The starting design was an antibody Fv directed against a DinB-like domain-containing protein from Paenibacillus.

Target sequence: MNYSHFAKQLDITRGNLYKVLESVSETSADKQPVGFSNTIRWNVGHILTVAEMFIFNNLQTSGLPKEYTSLFAPGTKPSDWTGELIPLSTLLAQLQDQVVRIKQHVEIYSDETLPEPLKLGPVLQLNSMGEVCNLALYHEAMHTGFIHALKRIV

Starting design: VH: QVQLVQSGAEVKKPGSSVKVSCKASGGDIKKYLDSWVRQAPGQGLEYLGWIIIHTGRTKYNEKFKGRVTITADKSTSTAYMELSSLRSEDTAVYYCARAERPFIDLDGLKYWGQGTMVTVSS VL: DVVMTQSPLSLPVTLGQPASISCRSSQSVENWLGTTYLYWFQQRPGQSPRRLIYKVSNRDSGVPDRFSGSGSGTDFTLKISRVEAEDVGVYYCMQNYDIPTTFGQGTKLEIK

Modelled complex:
């Protein structure tokens, strides 16, 4: 993997996410339009949590609170949330910290072979940490696009 | 083979600190995660925390709340564990341990140092 | 903290007979990919611990094939098919998924 190229792509993708969120309020982050199963806040937390799960897939190495898996992992939804919500400002700060941690990780470990291949469905198999990091970037870009759509109708 | 060599036994007074070193012979250890474990005489194993030598990132067992500090010198491939405010119950053999592979997943404790006896007595 | 509970704590065994050690975790130690961070160690008298089994069932290089690990969910087992004199020592299970890493209480294997 070309570390420099990946780091630039990550900065662009995260920068786009930050820009989209500049005009999102705590109130609008929780609006759930008719026909949608999630919200802007969920998608921000989901980007953060899934990147962490892909790249730092052990609770000990994660830089995120343990409960984020139950709030934001695949298969979760905002309608199940109880208690106080995670502030959007907190999620943004964690995204910024996560970029630093991901860049350090990729610089050192991108060529390392995974202990076991990551299989996603019947077709996709990832064999290296670099391939996992590229998938996390792809996933984030998809959800950033979804946040753009949600923002226009909330 | 990776061999982890620890510093020698220490006798300490309550309230003081101890710093144990762990150096790998052979190989580049910068990519690896080093763990610290202790065993009081006649007792089981108790985990203290870990460090990733290259980045300096650490995680600690909260039981020790600020008494444990794990550091590394990546130029000498040496990890250090410091335990402060020593008590008699900290008397134990202290081990460093390392995963078999470079850190990309947290794998456990394949290679062990010889242990360092730390005795805390007045 | 994830509590690792071993049974039995003392295991007298006749030479050549099988031995079985149980380990139960208080919660799942499995990541979202299905990897289970469960390990077995042997500590012979006066020695550092030695890893026998990693990630439930994988024997380390140099570990005799009479040792096997199995289990799923929160219930795990280390088996020795035929105990030999050199197997005397204390056996620990360990989870390495959630901070802090935690060990079982240990099972002391003795030849009776």
């Amino acid at each position: 993997m070309n570390y420099s190229h990946f780091a630039k792509q990550l900065d662009i993708t995260r920068g786009n996410l930050y820009k989209v969120l500049e005009s999102v309020s705590e109130t609008s982050a929780d609006k759930q339009p008719v026909g949608f199963s999630n919200t802007i806040r969920w998608n921000v937390g989901h980007i953060l949590t899934v990147a962490e799960m892909f790249i730092f897939n052990n609770l000990q190495t994660s830089g995120l609170p343990k409960e984020y898996t139950s709030l934001f992992a695949p298969g979760t939804k905002p309608s199940d949330w109880t208690g106080e919500l995670i502030p959007l400002s907190t999620l943004l700060a964690q995204l910024q910290d996560q970029v630093v941690r991901i860049k350090q990780h990729v610089e050192i470990y991108s060529d390392e072979t995974l202990p076991e291949p990551l299989k996603l469905g019947p077709v996709l198999q990832l064999n290296s940490m670099g391939e996992v990091c590229n998938l996390a970037l792809y996933h984030e870009a998809m959800h950033t696009g979804f946040i753009h759509a949600l923002k226009r109708i909330v | 083979q990776v061999q982890l060599v620890q510093s020698g036994a220490e006798v300490k007074k309550p309230g003081s600190s101890v710093k144990v070193s762990c150096k790998a012979s052979g190989g580049d250890i910068k990519k690896y995660l080093d763990s610290w474990v202790r065993q009081a005489p006649g007792q089981g194993l108790e985990y203290l925390g870990w460090i990733i030598i290259h980045t300096g990132r650490t995680k600690y067992n909260e039981k020790f709340k600020g008494r444990v500090t794990i550091t590394a010198d990546k130029s000498t491939s040496t990890a250090y564990m410091e335990l402060s405010s020593l008590r008699s119950e900290d008397t134990a053999v202290y081990y460093c341990a390392r995963a078999e592979r470079p850190f990309i997943d947290l794998d456990g404790l394949k290679y062990w140092g010889q242990g360092t006896m730390v005795t805390v007595s007045s | 903290d994830v509590v690792m509970t071993q049974s039995p704590l003392s295991l007298p065994v006749t030479l050549g007979q099988p031995a079985s050690i149980s380990c139960r975790s208080s919660q799942s130690v499995e990541n979202w990919l299905g990897t289970t961070y469960l390990y077995w160690f042997q500590q012979r008298p006066g020695q550092s611990p030695r890893r026998l089994i990693y990630k439930v069932s994988n024997r380390d290089s140099g570990v005799p094939d009479r040792f096997s690990g199995s289990g799923s969910g929160t219930d795990f087992t280390l088996k020795i098919s035929r105990v030999e004199a050199e197997d005397v020592g204390v056996y620990y299970c360990m989870q390495n998924y959630d901070i802090p890493t935690t060990f079982g209480q240990g099972t002391k294997l003795e030849i009776k």

All structures and binding outcomes here were predicted by a model, and none was measured. Binder residues are marked HC (heavy chain) or LC (light chain), unmarked residues belong to the target, and numbering runs sequentially along each chain.

The Fv sat across a target loop, Asn57 to Ser62, and a nearby helix. CDR-L3 formed backbone hydrogen bonds along the loop, where both chains converged on Gln60. HC Phe103 lay against Thr61, His105 and Tyr109, HC Lys31 formed a salt bridge with Glu112, and LC Trp32 rested on Met53 and Phe54. Each mutant was made from, and compared with, the best design so far, called the parent.

## Mutant 1: LC Y97F and D98G

LC Y97F with LC D98G scored above the starting design and became the parent. LC Phe97 kept the tyrosine's packing on Asn58 and Leu59, though not its backbone hydrogen bonds. LC Gly98 retained a backbone bond to Gln60 while giving up the aspartate's Leu59 contact and Lys66 salt bridge. That bridge appeared dispensable, but these losses did not explain the gain.

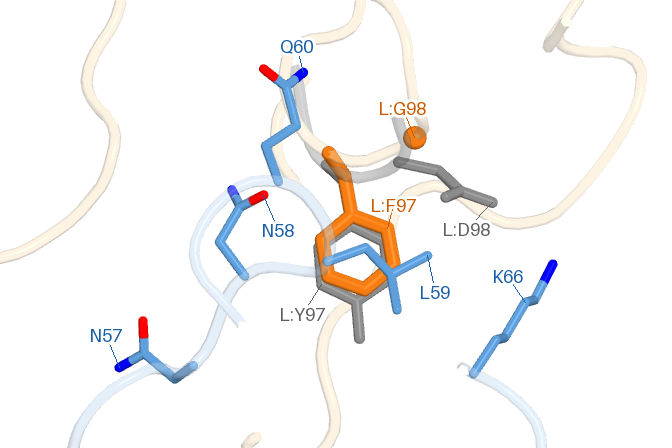
LC Y97F and D98G are shown beside target Asn57 to Gln60 and Lys66, with old side chains gray, new ones orange and target residues blue. Throughout, dashed lines are the polar contacts of just the one model drawn; the text follows the consensus of the predictions, so the two can differ.

## Mutant 2: LC N96Y

LC N96Y alone was far inferior by the score. The asparagine had hydrogen-bonded to Asn58 through its backbone, whereas the mutant could not be placed reliably on the target. The larger ring may have lacked room in this parent.

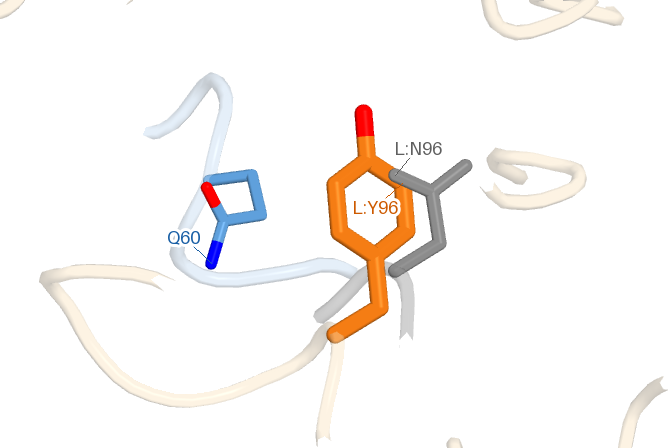
LC N96Y is shown next to target Gln60.

## Mutant 3: HC P102Y

HC P102Y scored far below the parent. The proline had rested against Glu112, and no dependable binding arrangement emerged without it. Proline restricts the backbone, so its replacement may have unsettled CDR-H3 in this setting.

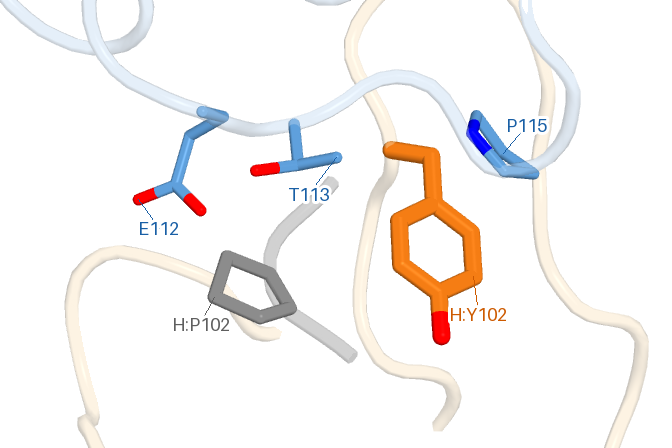
HC P102Y is overlaid on the parent's pose near target Glu112, Thr113 and Pro115.

## Mutant 4: HC W50L, T55S and P102Y with LC N96Y

Combining HC W50L, HC T55S, HC P102Y and LC N96Y gave a design superior by the score, and all four were carried forward. HC Leu50 still touched Gln60 but lacked the tryptophan's hydrogen bond to it and contact with Thr61. LC Tyr96 kept the backbone bond to Asn58 and added packing on Gln60.

The Fv also shifted. HC Tyr102 left Glu112 to graze His105 and Tyr109, and the faint contact at HC position 55 moved from Ile108 to Gln104. HC Leu33 and HC Ile52 reached Thr61, while HC Lys30 replaced HC Lys31 against Ile108.

Two tyrosines that had each scored poorly alone were therefore tolerated here. Perhaps the smaller HC Leu50 made room around Gln60 for LC Tyr96, although no mutant isolated that pairing.

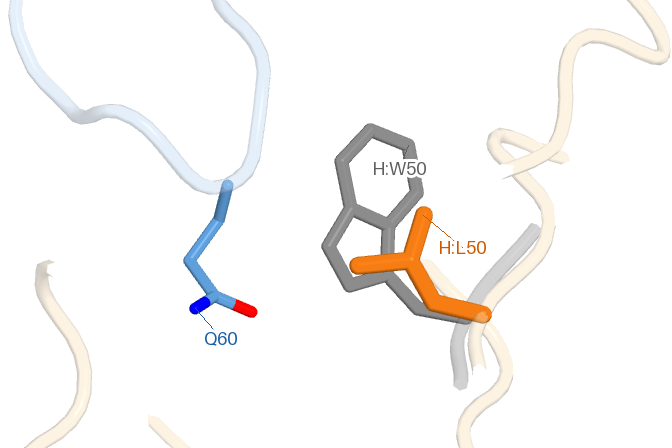
HC W50L is shown at target Gln60, with the old binder laid onto the new pose.

## Mutant 5: HC L50W with LC F97Y

Reverting two positions through HC L50W and LC F97Y put the score far below the parent's. HC Trp50 added a bond to the Gln60 backbone and packing on Thr61, but HC Leu33 and HC Ile52 lost Thr61. LC Tyr97 stayed against Asn58 and Leu59, its backbone bond moving from Leu59 to Gln60. Crowding between HC Trp50 and LC Tyr96 would fit both this result and mutant 2, though LC F97Y may have contributed.

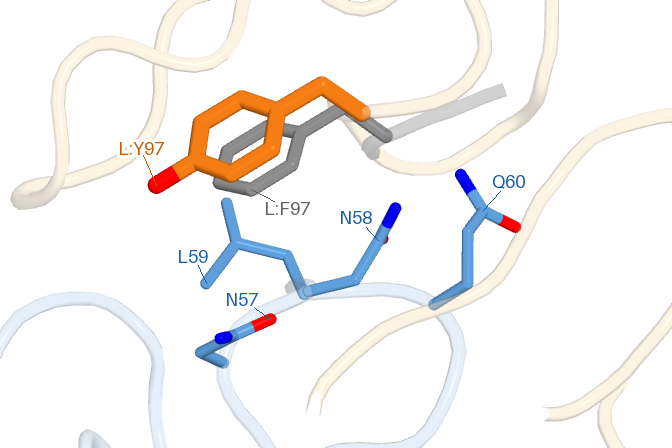
LC F97Y is shown along target Asn57 to Gln60.

## Mutant 6: HC R57G with LC Y37Q

The mutant carrying HC R57G and LC Y37Q was greatly inferior by the score. HC Arg57 had formed a salt bridge with Asp97 and lain against target Arg101 despite their like charges; glycine made no lasting contact. LC Gln37 only brushed Asn58, where the tyrosine had packed. Either loss could have mattered, as could the disappearance of CDR-L1 hydrogen bonds to the Met53 and Asn57 backbones.

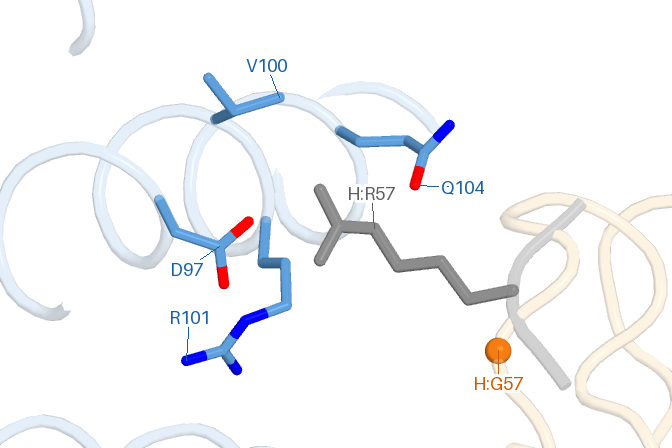
HC R57G is shown facing target Asp97, Val100, Arg101 and Gln104.

## Mutant 7: HC R57Q and R101Y

Together, HC R57Q and HC R101Y scored far below the parent. Neutral glutamine could not reproduce the salt bridge to Asp97, and HC Arg101 had packed on His105 while its backbone bonded to Tyr109. The mutant's placement was too uncertain to show which substitution cost more.

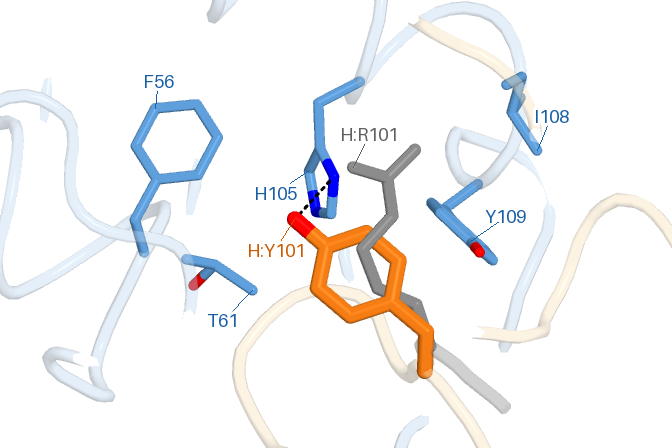
HC R101Y is shown among target Phe56, Thr61, His105, Ile108 and Tyr109.

## Mutant 8: LC N31S and Y96N

By the score, LC N31S with LC Y96N was far inferior. In the parent, LC Asn31 bonded to the Asn57 backbone and LC Tyr96 engaged Asn58 and Gln60. Shorter side chains may have loosened the hold on this loop, but there was no trustworthy complex to confirm it.

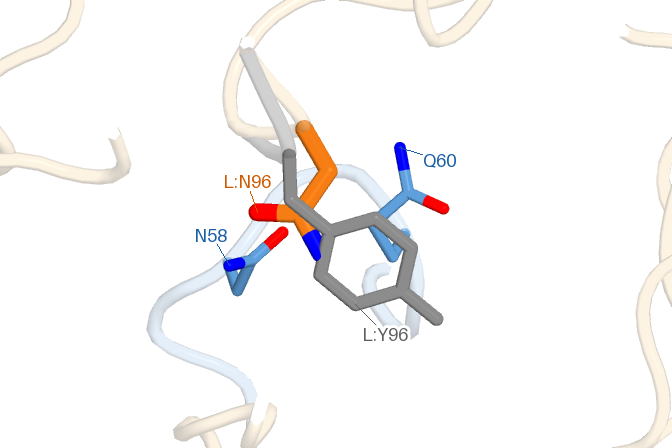
LC Y96N is overlaid on the parent's pose beside target Asn58 and Gln60.

## Mutant 9: HC R101I with LC F97S

HC R101I and LC F97S brought the score far below the parent's. HC Ile101 kept the backbone bond to Tyr109 but traded His105 for packing on Thr61 and Tyr109. LC Ser97 merely skimmed the loop, losing the phenylalanine's packing and its backbone bond to Leu59. New contacts from HC Phe103 to Glu112 and Leu114 apparently did not compensate.

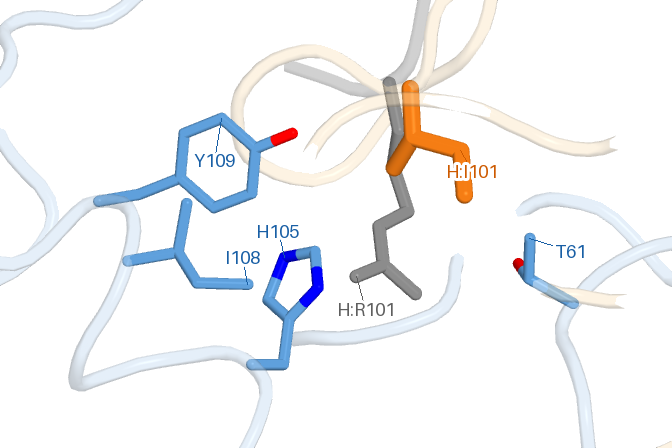
HC R101I is shown with target Thr61, His105, Ile108 and Tyr109.

## Mutant 10: LC N31S, L33N, Y96D and F97Y

The set of LC N31S, L33N, Y96D and F97Y proved far inferior by the score. The replaced residues had engaged Asn57 to Gln60 and, through LC Leu33, Leu118. More polar side chains may have suited that packing poorly, though the model settled on no clear arrangement.

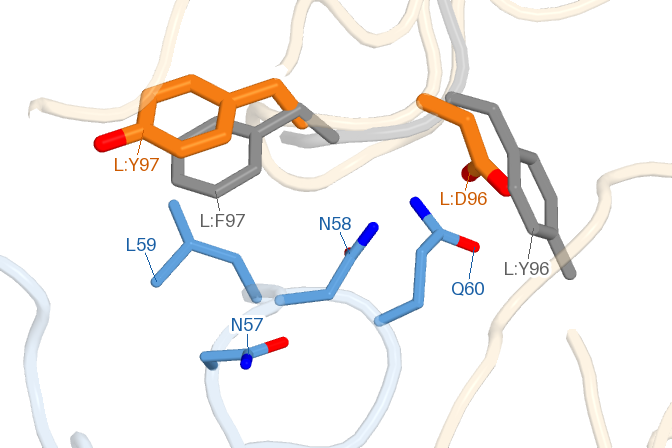
LC F97Y and Y96D are overlaid on the parent's pose along target Asn57 to Gln60.

## Mutant 11: HC L33S, S55G and R57D with LC T101S

With HC L33S, HC S55G, HC R57D and LC T101S, the design scored far below the parent. The old residues had respectively packed on Thr61, grazed Gln104, paired with Asp97 and hydrogen-bonded to Gln60. The new contacts could not be determined. Repulsion between HC Asp57 and target Asp97 was one plausible cause among several.

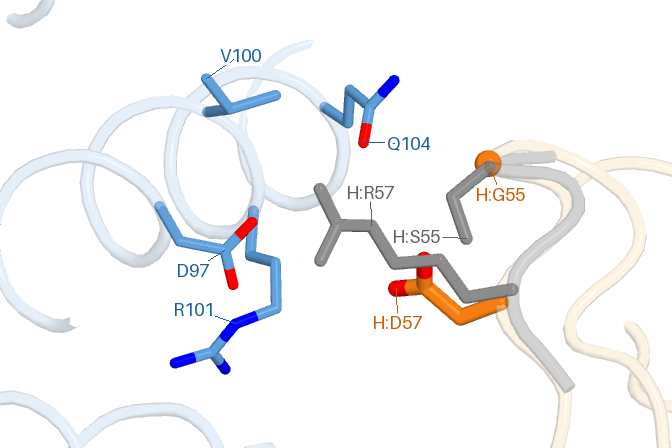
HC R57D and S55G are overlaid on the parent's pose near target Asp97, Val100, Arg101 and Gln104.

## Mutant 12: HC R101L and I104W with LC W32M and F97T

HC R101L, HC I104W, LC W32M and LC F97T yielded a mutant far inferior by the score. Its position on the target was unresolved. HC Ile104 had touched Leu114 and Leu118, where tryptophan may have been too bulky. Alternatively, the cost may have come from removing LC Trp32 from Met53, Phe54 and Leu120, LC Phe97 from the loop, or HC Arg101 from His105.

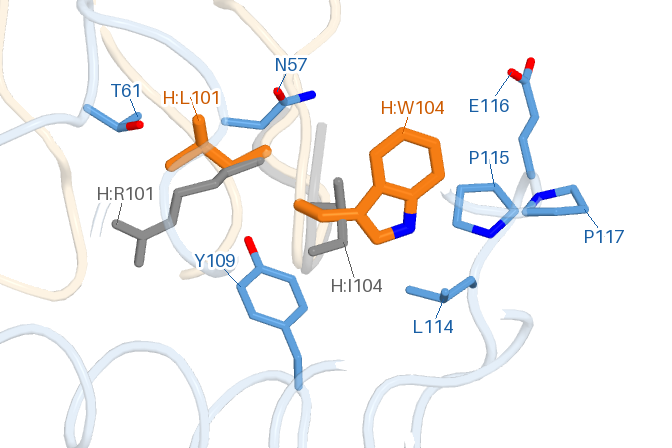
HC I104W and R101L are shown with target Asn57, Thr61, Tyr109 and Leu114 to Pro117.

## Mutant 13: HC I104L

HC I104L scored above the parent and replaced it. The backbone bond to Asn57 remained, while the side chain's packing moved from Leu114 and Leu118 to Val132. HC Lys31 also regained Ile108. Because leucine and isoleucine differ in branching rather than size, the gain probably reflected a better shape for this hydrophobic patch.

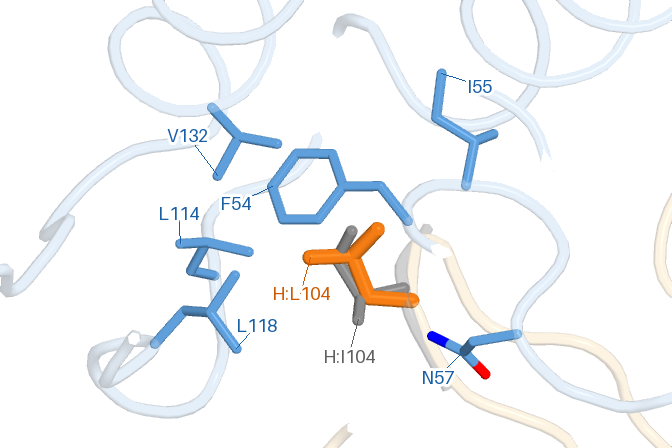
HC I104L is shown among target Phe54, Ile55, Asn57, Leu114, Leu118 and Val132.

## Mutant 14: LC I99N

LC I99N was inferior by the score and was not kept. The isoleucine had packed against Gln60, whereas asparagine made only glancing contact with Leu59 and Gln60. HC Lys59 lost its Gln60 contact too. Although polar at its tip, Gln60 seemed to favor a nonpolar neighbor here.

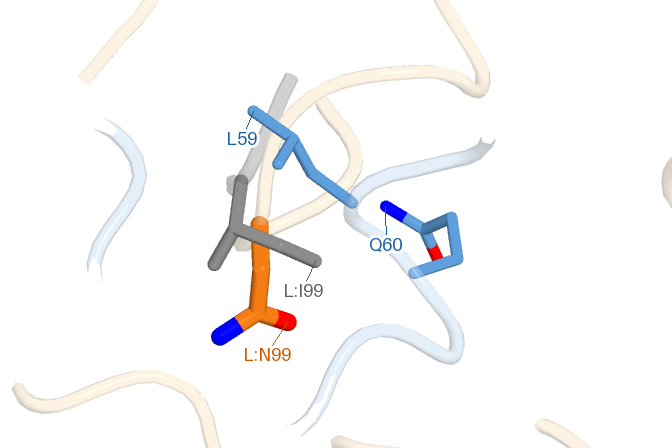
LC I99N is shown beside target Leu59 and Gln60.

## The final design and what the predictions favored

Mutant 13 was the best overall, scoring far above the start with a confidently predicted interface. It carried HC W50L, T55S, P102Y and I104L, together with LC N96Y, Y97F and D98G.

Final design: VH: QVQLVQSGAEVKKPGSSVKVSCKASGGDIKKYLDSWVRQAPGQGLEYLGLIIIHSGRTKYNEKFKGRVTITADKSTSTAYMELSSLRSEDTAVYYCARAERYFLDLDGLKYWGQGTMVTVSS VL: DVVMTQSPLSLPVTLGQPASISCRSSQSVENWLGTTYLYWFQQRPGQSPRRLIYKVSNRDSGVPDRFSGSGSGTDFTLKISRVEAEDVGVYYCMQYFGIPTTFGQGTKLEIK

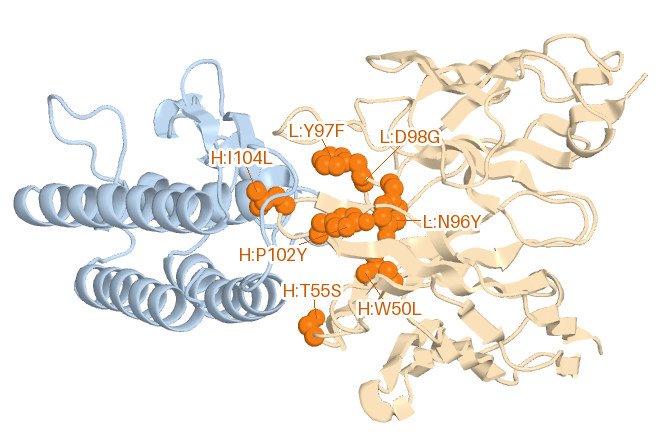
The final complex is shown with the target pale blue, the binder pale orange and side chains that differ from the start as orange spheres.

The predictions favored a binder that enclosed the target loop from Asn57 to Ser62 with backbone hydrogen bonds and close packing. Aromatic LC Tyr96 and LC Phe97 and aliphatic LC Ile99, HC Leu50 and HC Leu106 supplied the packing, while polar LC Asn31, LC Thr101 and HC Lys59 added hydrogen bonds.

On the neighboring hydrophobic surface, leucine was preferred to isoleucine at HC position 104. HC Phe103, never substituted, lay against His105, Val106, Tyr109, Met129, Val132 and Cys133, and LC Trp32 covered Met53. The predictions also favored keeping HC Arg57 opposite Asp97 and HC Arg101 against His105. Every mutant that replaced either arginine or LC Phe97 scored far lower, though always with other substitutions present.

The predictions argued against asparagine at LC position 99, against trimming the side chains that gripped the loop from LC positions 31, 96 and 97, and against pairing bulky HC Trp50 with LC Tyr96. Tyrosines at LC position 96 and HC position 102 were favored only together and alongside HC Leu50 and HC Ser55, so those four were best treated as a unit.